Scientist: A phenylalanine sits on a strand of our target, a VOC family protein from Amycolatopsis, in a site that mixes hydrophobic and charged residues. The binder is a nanobody, and each chain is numbered sequentially.

Target: MARLRDVVFDCRHPASLARFRAAALDGYEVAPYDEEELDRLRSLGFSGPEDDPSVLVEAASGPRLFFNQDLTGDSVERLVALGARVLADPEGNEFCLVIP

Starting nanobody: QVQLVESGGGSVQAGGSLRLSCAASGTISSINIYGWFRQAPGKEREGVAALFTGNGNTYYADSVKGRFTVSLDNAKNTVYLQMNSLKPEDTALYYCAAMRIPTTRVTSPEFYDYWGQGTQVTVSA

A model of the two together, with the target as the first chain:
């Protein structure tokens, strides 16, 4: 039995898109950045949340939303090769569904 | 499903080296990230190193940078953790883990879908 756990969005600027989507969805918020998360970013070569190539938006219930920076679509291609389903919104923006 | 089996743990003196192996089997084409975690007695499990299968990029915790190296042998489907210049503080149970989601949140255990049983590393002064 499968359930939707994660949704991955391919986007140019994860931080700004994540804020926009979280504001539009009841109960969802951008996952907070504590010191451990900031250390992770610096260790990966990023200066802070605005540069984070993978921003998480989550709620108490429902799927986790990942906003991933991949302007070439390579991340989407890998997810499709691994069985993820590619969808598009009415304006053609693509995103992926990942089933556990 | 994916199965992960660690090996290569043991006891060494400080300054020594060990290489841990993690043999992956099953539906491994679904894996985007392999991670190594460790847990000392009475402490929380912490992320040590990670490898992104798509491009080979790596991550290391500050405590192990320059001493540990993670690598992947695609032909053998085996992830390695080369541990050099070992210190008593590196003593822990080491776990291999695998994640399907291509995220940079590689130190968060809750995003890893599959886990090995762990292999003990003990570093004596």
């Amino acid at each position: 039995m499968a359930r939707l756990r994660d949704v991955v969005f391919d986007c140019r600027h994860p931080a700004s898109l994540a804020r926009f989507r979280a504001a539009a969805l009841d109960g969802y918020e951008v996952a907070p950045y504590d010191e451990e998360e900031l250390d992770r970013l610096r260790s990966l070569g990023f200066s802070g949340p605005e540069d984070d190539p993978s921003v998480l938006v989550e709620a108490a219930s429902g799927p986790r939303l990942f906003f991933n920076q991949d302007l070439t679509g390579d991340s989407v291609e890998r997810l499709v090769a691994l069985g993820a389903r590619v969808l598009a919104d009415p304006e053609g923006n693509e995103f992926c569904l990942v089933i556990p | 499903q994916v199965q992960l089996v660690e090996s290569g743990g043991g006891s060494v003196q400080a300054g020594g080296s060990l290489r841990l192996s993690c043999a992956a089997s099953g539906t491994i084409s679904s894996i985007n990230i392999y991670g190594w975690f460790r847990q000392a007695p009475g402490k929380e499990r912490e992320g040590v190193a990670a490898l992104f299968t798509g491009n080979g990029n790596t991550y290391y915790a500050d405590s192990v940078k320059g001493r540990f190296t993670v690598s992947l042998d695609n032909a053998k489907n085996t992830v390695y953790l080369q541990m050099n210049s070992l210190k008593p503080e590196d003593t822990a149970l080491y776990y291999c883990a695998a994640m399907r989601i291509p995220t940079t949140r590689v130190t968060s255990p809750e995003f890893y879908d599959y886990w090995g049983q762990g292999t003990q590393v003990t570093v004596s002064a």

Colleague: The structures are computed rather than measured, so every effect on binding is a prediction too.

Scientist: The starting nanobody has no reliable pose, so its CDR3 residue Phe111 has no assignable contacts. Is Phe111Leu expected to enhance or reduce affinity?

Colleague: To enhance it, making this the best design so far. Leu111 rests against target Leu56, Arg64 and Phe66, where a smaller, branched side chain probably fits better than a ring.

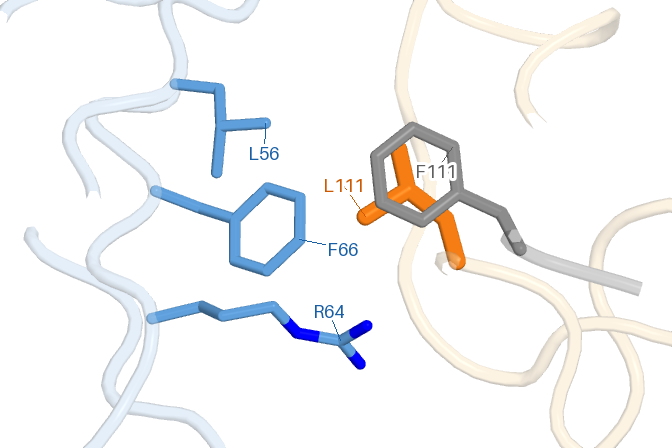
Phe111Leu, with the old side chain gray, the new one orange, and target Leu56, Arg64 and Phe66 blue. Throughout, dashed lines are the polar contacts of just the one model drawn; the text goes by what most predictions agree on, which may be fewer bonds.

Scientist: In CDR3, Ile101 touches target Asp6, Val8 and Phe66, while Arg105 pairs with target Glu37 and hydrogen-bonds to the backbone of Ala31 and Pro32. True or false: Ile101Leu+Arg105Gln changes binding very little.

Colleague: False; predicted binding deteriorates sharply, and no dependable pose remains. Losing the salt bridge is a plausible cause, though the two substitutions aren't separated.

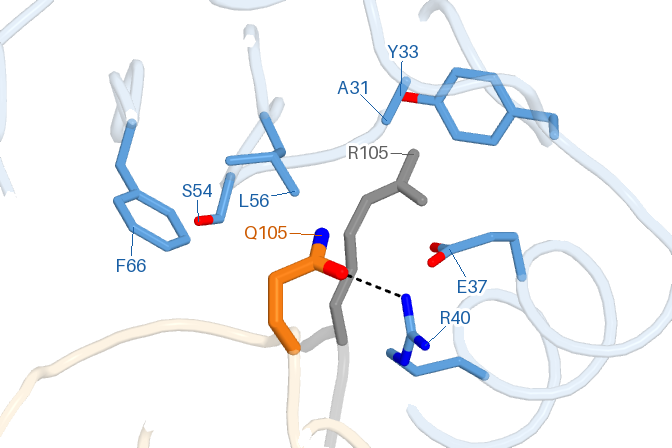
Arg105Gln with target Ala31, Glu37 and Arg40.

Scientist: In CDR3, Pro102 touches target Ala84, and its backbone bonds to target Ser54 and Asn68. Binder Ser108 grazes target Glu37. What does Pro102Phe+Ser108Arg do to the interaction?

Colleague: It tightens the modelled interaction, and both substitutions carry forward. Phe102 keeps the backbone bonds and lies against target Pro53 and Ser54, while Arg108 forms a salt bridge with target Glu58. The pose shifts, bringing CDR1 against target Arg78 and Leu82. Either substitution could be responsible.

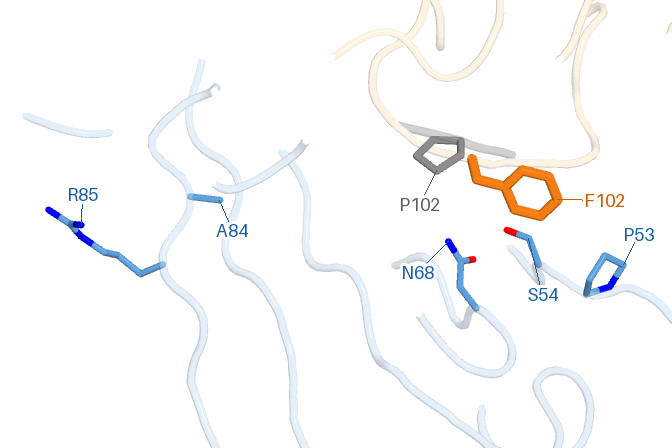
Pro102Phe with target Pro53, Ser54 and Asn68.

Scientist: Asn32 in CDR1 hydrogen-bonds to target Arg78. Arg100 in CDR3 touches the target's Leu82, bonds to its Ile99 backbone and sits near its like-charged Arg5. What is your verdict on Asn32Lys+Arg100Leu?

Colleague: Neutral; predicted binding is flat, and neither is kept. Neither new residue makes a lasting contact. Relief of charge repulsion may offset the lost bonds.

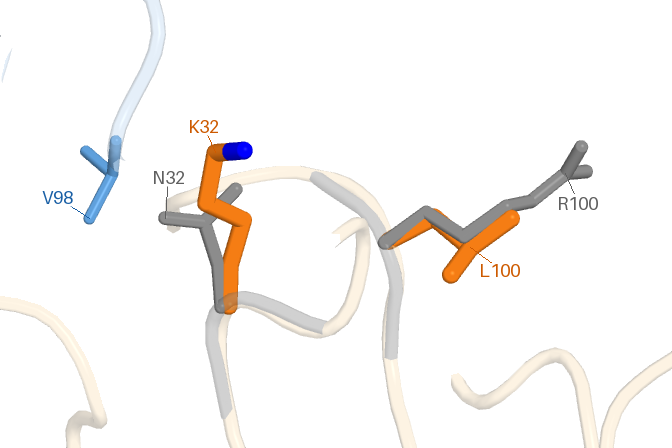
Asn32Lys+Arg100Leu with target Val98, the old binder laid onto the new pose.

Scientist: Tyr59 in CDR2 leans on target Arg40, and binder Arg105 still holds target Glu37, Ala31 and Pro32. Would Tyr59His+Arg105Gln bind any differently from the best design so far?

Colleague: Yes, much more weakly in the prediction, with no convincing placement. Both mutants carrying Gln105 lose the pose, which points toward the arginine without isolating it.

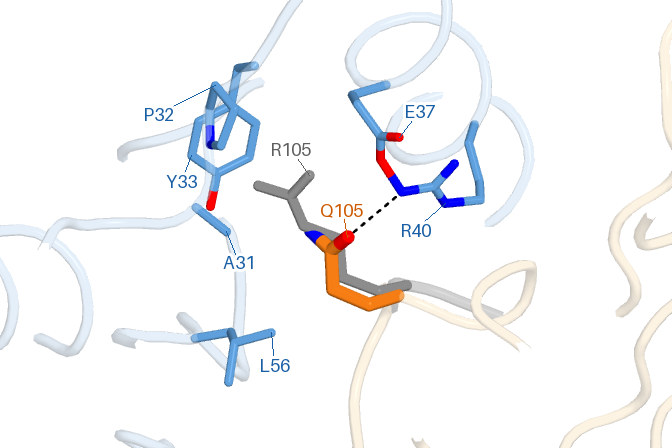
Arg105Gln with target Ala31, Pro32 and Glu37.

Scientist: Ser30 in CDR1 touches target Leu82. In CDR3, Phe102 covers target Pro53 and Ser54, and Glu110's backbone bonds to target Arg64. Does Ser30Tyr+Phe102Leu+Glu110Thr bind less or more avidly?

Colleague: Far less avidly, as computed. Without a trustworthy pose, contacts can't explain why; lost aromatic packing at 102 and crowding at 30 are both possible.

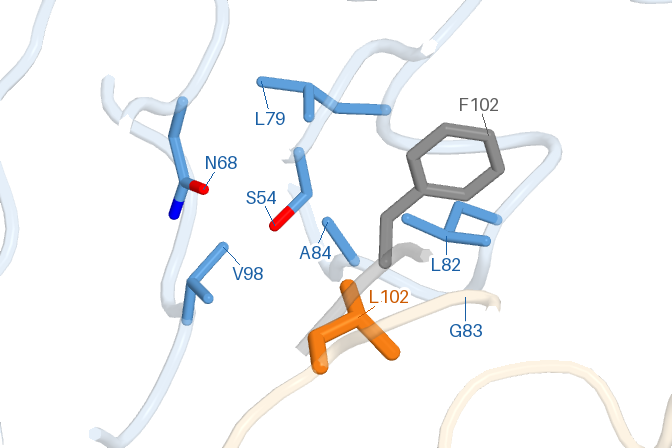
Phe102Leu with target Ser54, Asn68 and Leu82.

Scientist: Binder Asn32 bonds to target Arg78, while binder Arg105 and Arg108 pair with target Glu37 and Glu58. Should Asn32Asp+Arg105Tyr+Arg108Val raise or lower affinity?

Colleague: It is expected to lower it greatly. The nanobody finds no clear position, perhaps because both glutamates lose their positive partners.

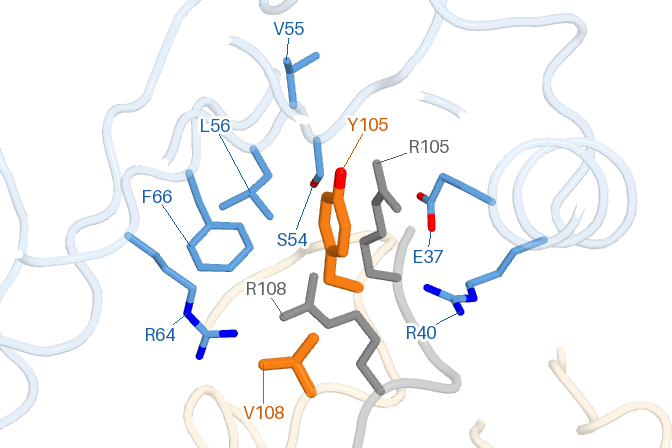
Arg105Tyr+Arg108Val with target Glu37, Arg40 and Leu56.

Scientist: Ser29 in CDR1 brushes target Arg78, and binder Phe102 lies on target Pro53. Thr104 in CDR3 nestles among target Leu41, Leu44, Phe46 and Pro53, hydrogen-bonding to Asp52. True or false: Ser29Asp+Phe102Tyr+Thr104Ile makes little difference.

Colleague: False; modelled binding falls steeply. The pose shifts, Ile104 moves toward target Tyr33 and Glu37, and Tyr102 lacks the backbone bond to target Asn68. Isoleucine has no hydroxyl to offer Asp52, which may displace the loop.

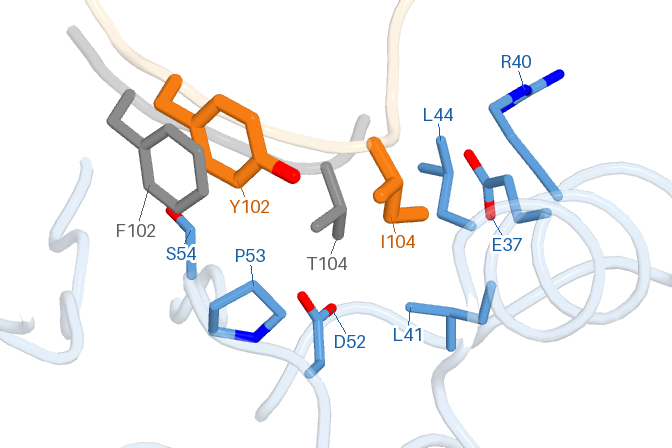
Phe102Tyr+Thr104Ile with target Glu37, Leu41, Asp52 and Pro53.

Scientist: With binder Ser30 against target Leu82 and binder Phe102 against target Pro53 and Ser54, what does Ser30Arg+Phe102Tyr do?

Colleague: Nothing notable; the predicted interaction holds, and the mutant isn't adopted. Arg30 adds a bond to the backbone of target Ala81, and Tyr102 preserves phenylalanine's contacts. Tyrosine seems tolerable, casting suspicion on its companions in the previous mutant.

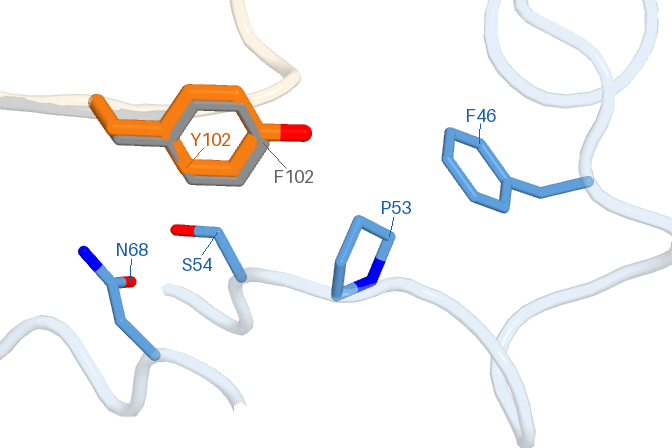
Phe102Tyr with target Pro53, Ser54 and Asn68.

Scientist: How would you judge Thr104Ser alone, where the threonine bonds to target Asp52 beside Leu41, Leu44 and Phe46?

Colleague: Unfavourable; computed binding goes down. Ser104 bonds instead to target Glu37 and Arg40, and the shifted pose loses CDR1 contacts with target Arg78 and Leu82. Threonine probably suits this pocket by supplying both a methyl for packing and a hydroxyl for bonding.

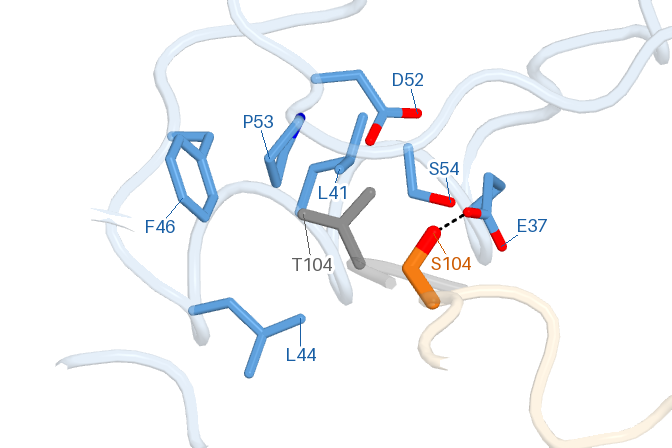
Thr104Ser with target Glu37, Leu41, Leu44 and Asp52.

Scientist: Binder Arg108 pairs with target Glu58, Glu110's backbone bonds to target Arg64, and Leu111 touches target Leu56 and Arg64. Would Arg108Lys+Glu110Gln+Leu111Ala alter binding?

Colleague: Yes, it is predicted to be far weaker, with no settled pose. Lysine keeps the charge, so I suspect the packing lost with alanine, but any of the three could contribute.

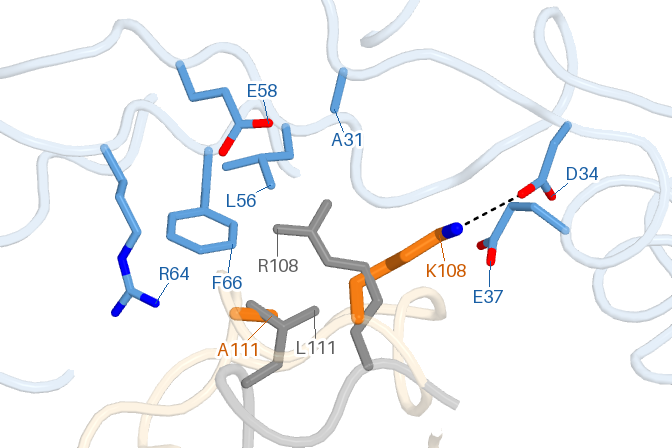
Arg108Lys+Leu111Ala with target Leu56, Glu58, Arg64 and Phe66.

Scientist: In CDR3, Met99 has no stable contact, Arg100 lies by target Leu82, Ile99 and Arg5, and Glu110 bonds to target Arg64. Is Met99Ala+Arg100Leu+Glu110Asp less or more avid than the best design so far?

Colleague: More avid by prediction, and all three are kept. Ala99 makes no steady contact, and Asp110 retains the backbone bond, though near target Glu58. Leu100 touches target Leu82 without repelling Arg5, and binder Leu111 regains target Phe66. Those last two changes may explain the gain.

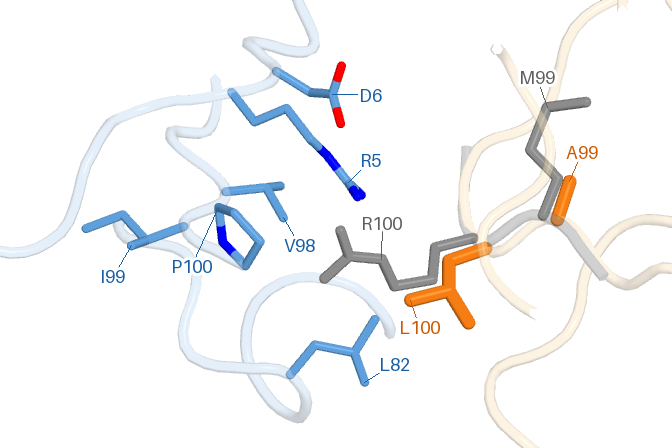
Met99Ala+Arg100Leu with target Arg5, Leu82 and Ile99.

Scientist: Phe52 in CDR2 touches target Leu44, and binder Arg105 holds target Glu37, Ala31 and Pro32. Do you expect Phe52Met+Arg105Asn to enhance or reduce affinity?

Colleague: I expect a reduction. Met52 still reaches Leu44, but Asn105 only hydrogen-bonds to target Arg40. A short, neutral amide probably can't replace arginine's reach and charge.

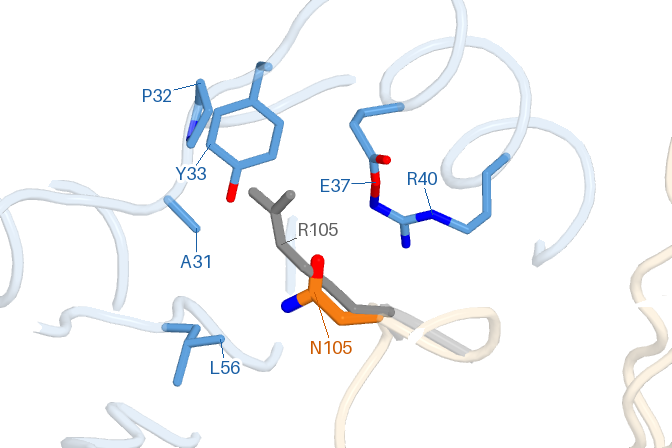
Arg105Asn with target Ala31, Pro32, Glu37 and Arg40.

Scientist: Thr103 in CDR3 rests on target Phe66. True or false: Thr103Glu leaves binding much as it is.

Colleague: False; predicted binding deteriorates severely. Glu103 still touches Phe66 and gains a hydrogen bond to target Ser54, but binder Thr104 loses packing against target Asp52. Partly burying a charge beside an aromatic ring likely costs more than the bond repays.

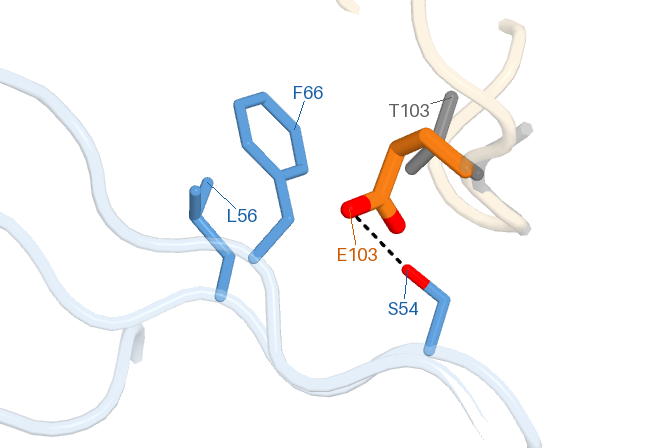
Thr103Glu with target Ser54, Leu56 and Phe66.

Scientist: Ile31 in CDR1 skims target Arg78, while binder Leu111 covers target Leu56, Arg64 and Phe66. What does Ile31Asp+Leu111Gln do to the interaction?

Colleague: It loosens it in the model. Asp31's backbone bonds to Arg78, but Gln111 keeps only Phe66, and binder Thr103 loses its contact with that ring. A polar amide seems a poor match for this greasy patch, though Asp31 may contribute.

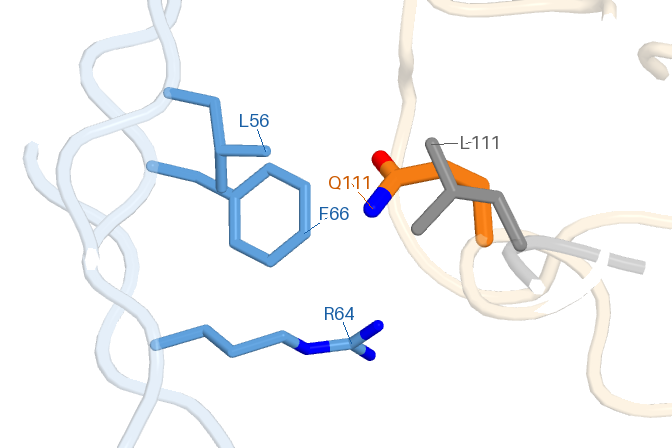
Leu111Gln with target Leu56, Arg64 and Phe66.

Scientist: Asn57 in CDR2 hardly reaches target Leu44, and binder Leu100 touches target Leu82. Your verdict on Asn57Ile+Leu100Arg?

Colleague: Unfavourable; predicted binding drops. Ile57 stays peripheral, while Arg100 gives up Leu82 and sits near target Arg5, consistent with a cost from charge repulsion.

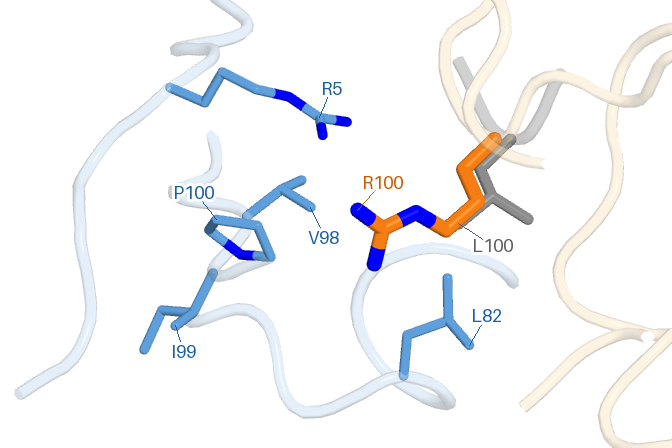
Leu100Arg with target Arg5 and Leu82.

Scientist: In CDR3, Arg108 forms a salt bridge with target Glu58, and Asp113 forms one with target Arg5, near Asp6. Would Arg108Tyr+Asp113Ser bind any differently?

Colleague: Yes, far more weakly, as modelled. Tyr108 only grazes target Glu37, and Ser113 scarcely meets Arg5. Losing both salt bridges is the likely reason, with each one's share unknown.

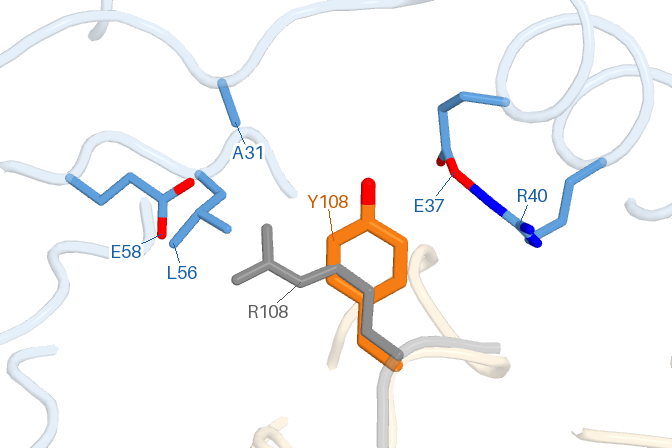
Arg108Tyr with target Glu37 and Glu58.

Scientist: Which design is best overall?

Colleague: The one carrying Met99Ala+Arg100Leu+Pro102Phe+Ser108Arg+Glu110Asp+Phe111Leu, all in CDR3. It has a confidently modelled interface and is predicted to bind far better than the start.

Its sequence: QVQLVESGGGSVQAGGSLRLSCAASGTISSINIYGWFRQAPGKEREGVAALFTGNGNTYYADSVKGRFTVSLDNAKNTVYLQMNSLKPEDTALYYCAAALIFTTRVTRPDLYDYWGQGTQVTVSA

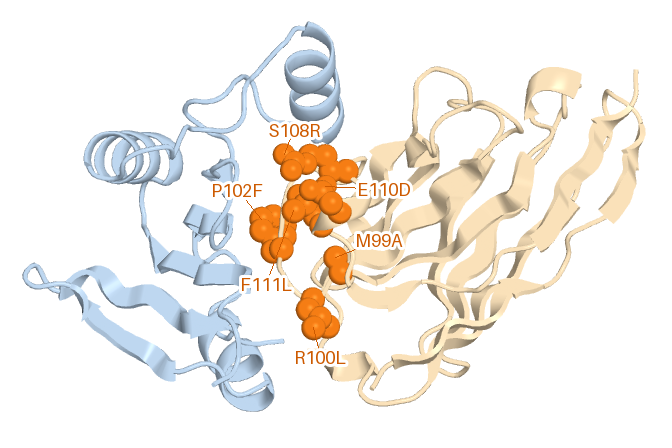
The final complex, with the target pale blue, the binder pale orange and side chains that differ from the start as orange spheres.

Scientist: So what does this target want from a binder?

Colleague: The predictions favor a CDR3 that covers the target's strands with uncharged side chains: Ile101, Thr103 and Leu111 around target Phe66. They favor threonine at binder position 104, between the target's helix leucines and Asp52, and apparently an aromatic ring at 102 against target Pro53.

Around that core, they favor binder Arg105, Arg108 and Asp113 opposite target Glu37, Glu58 and Arg5, and leucine at 100 against target Leu82, though this evidence comes from combined substitutions. They argue against a negative charge at 103, swapping the threonine at 104, a tiny, polar or aromatic residue at 111, a positive charge at 100, and giving up the salt bridges.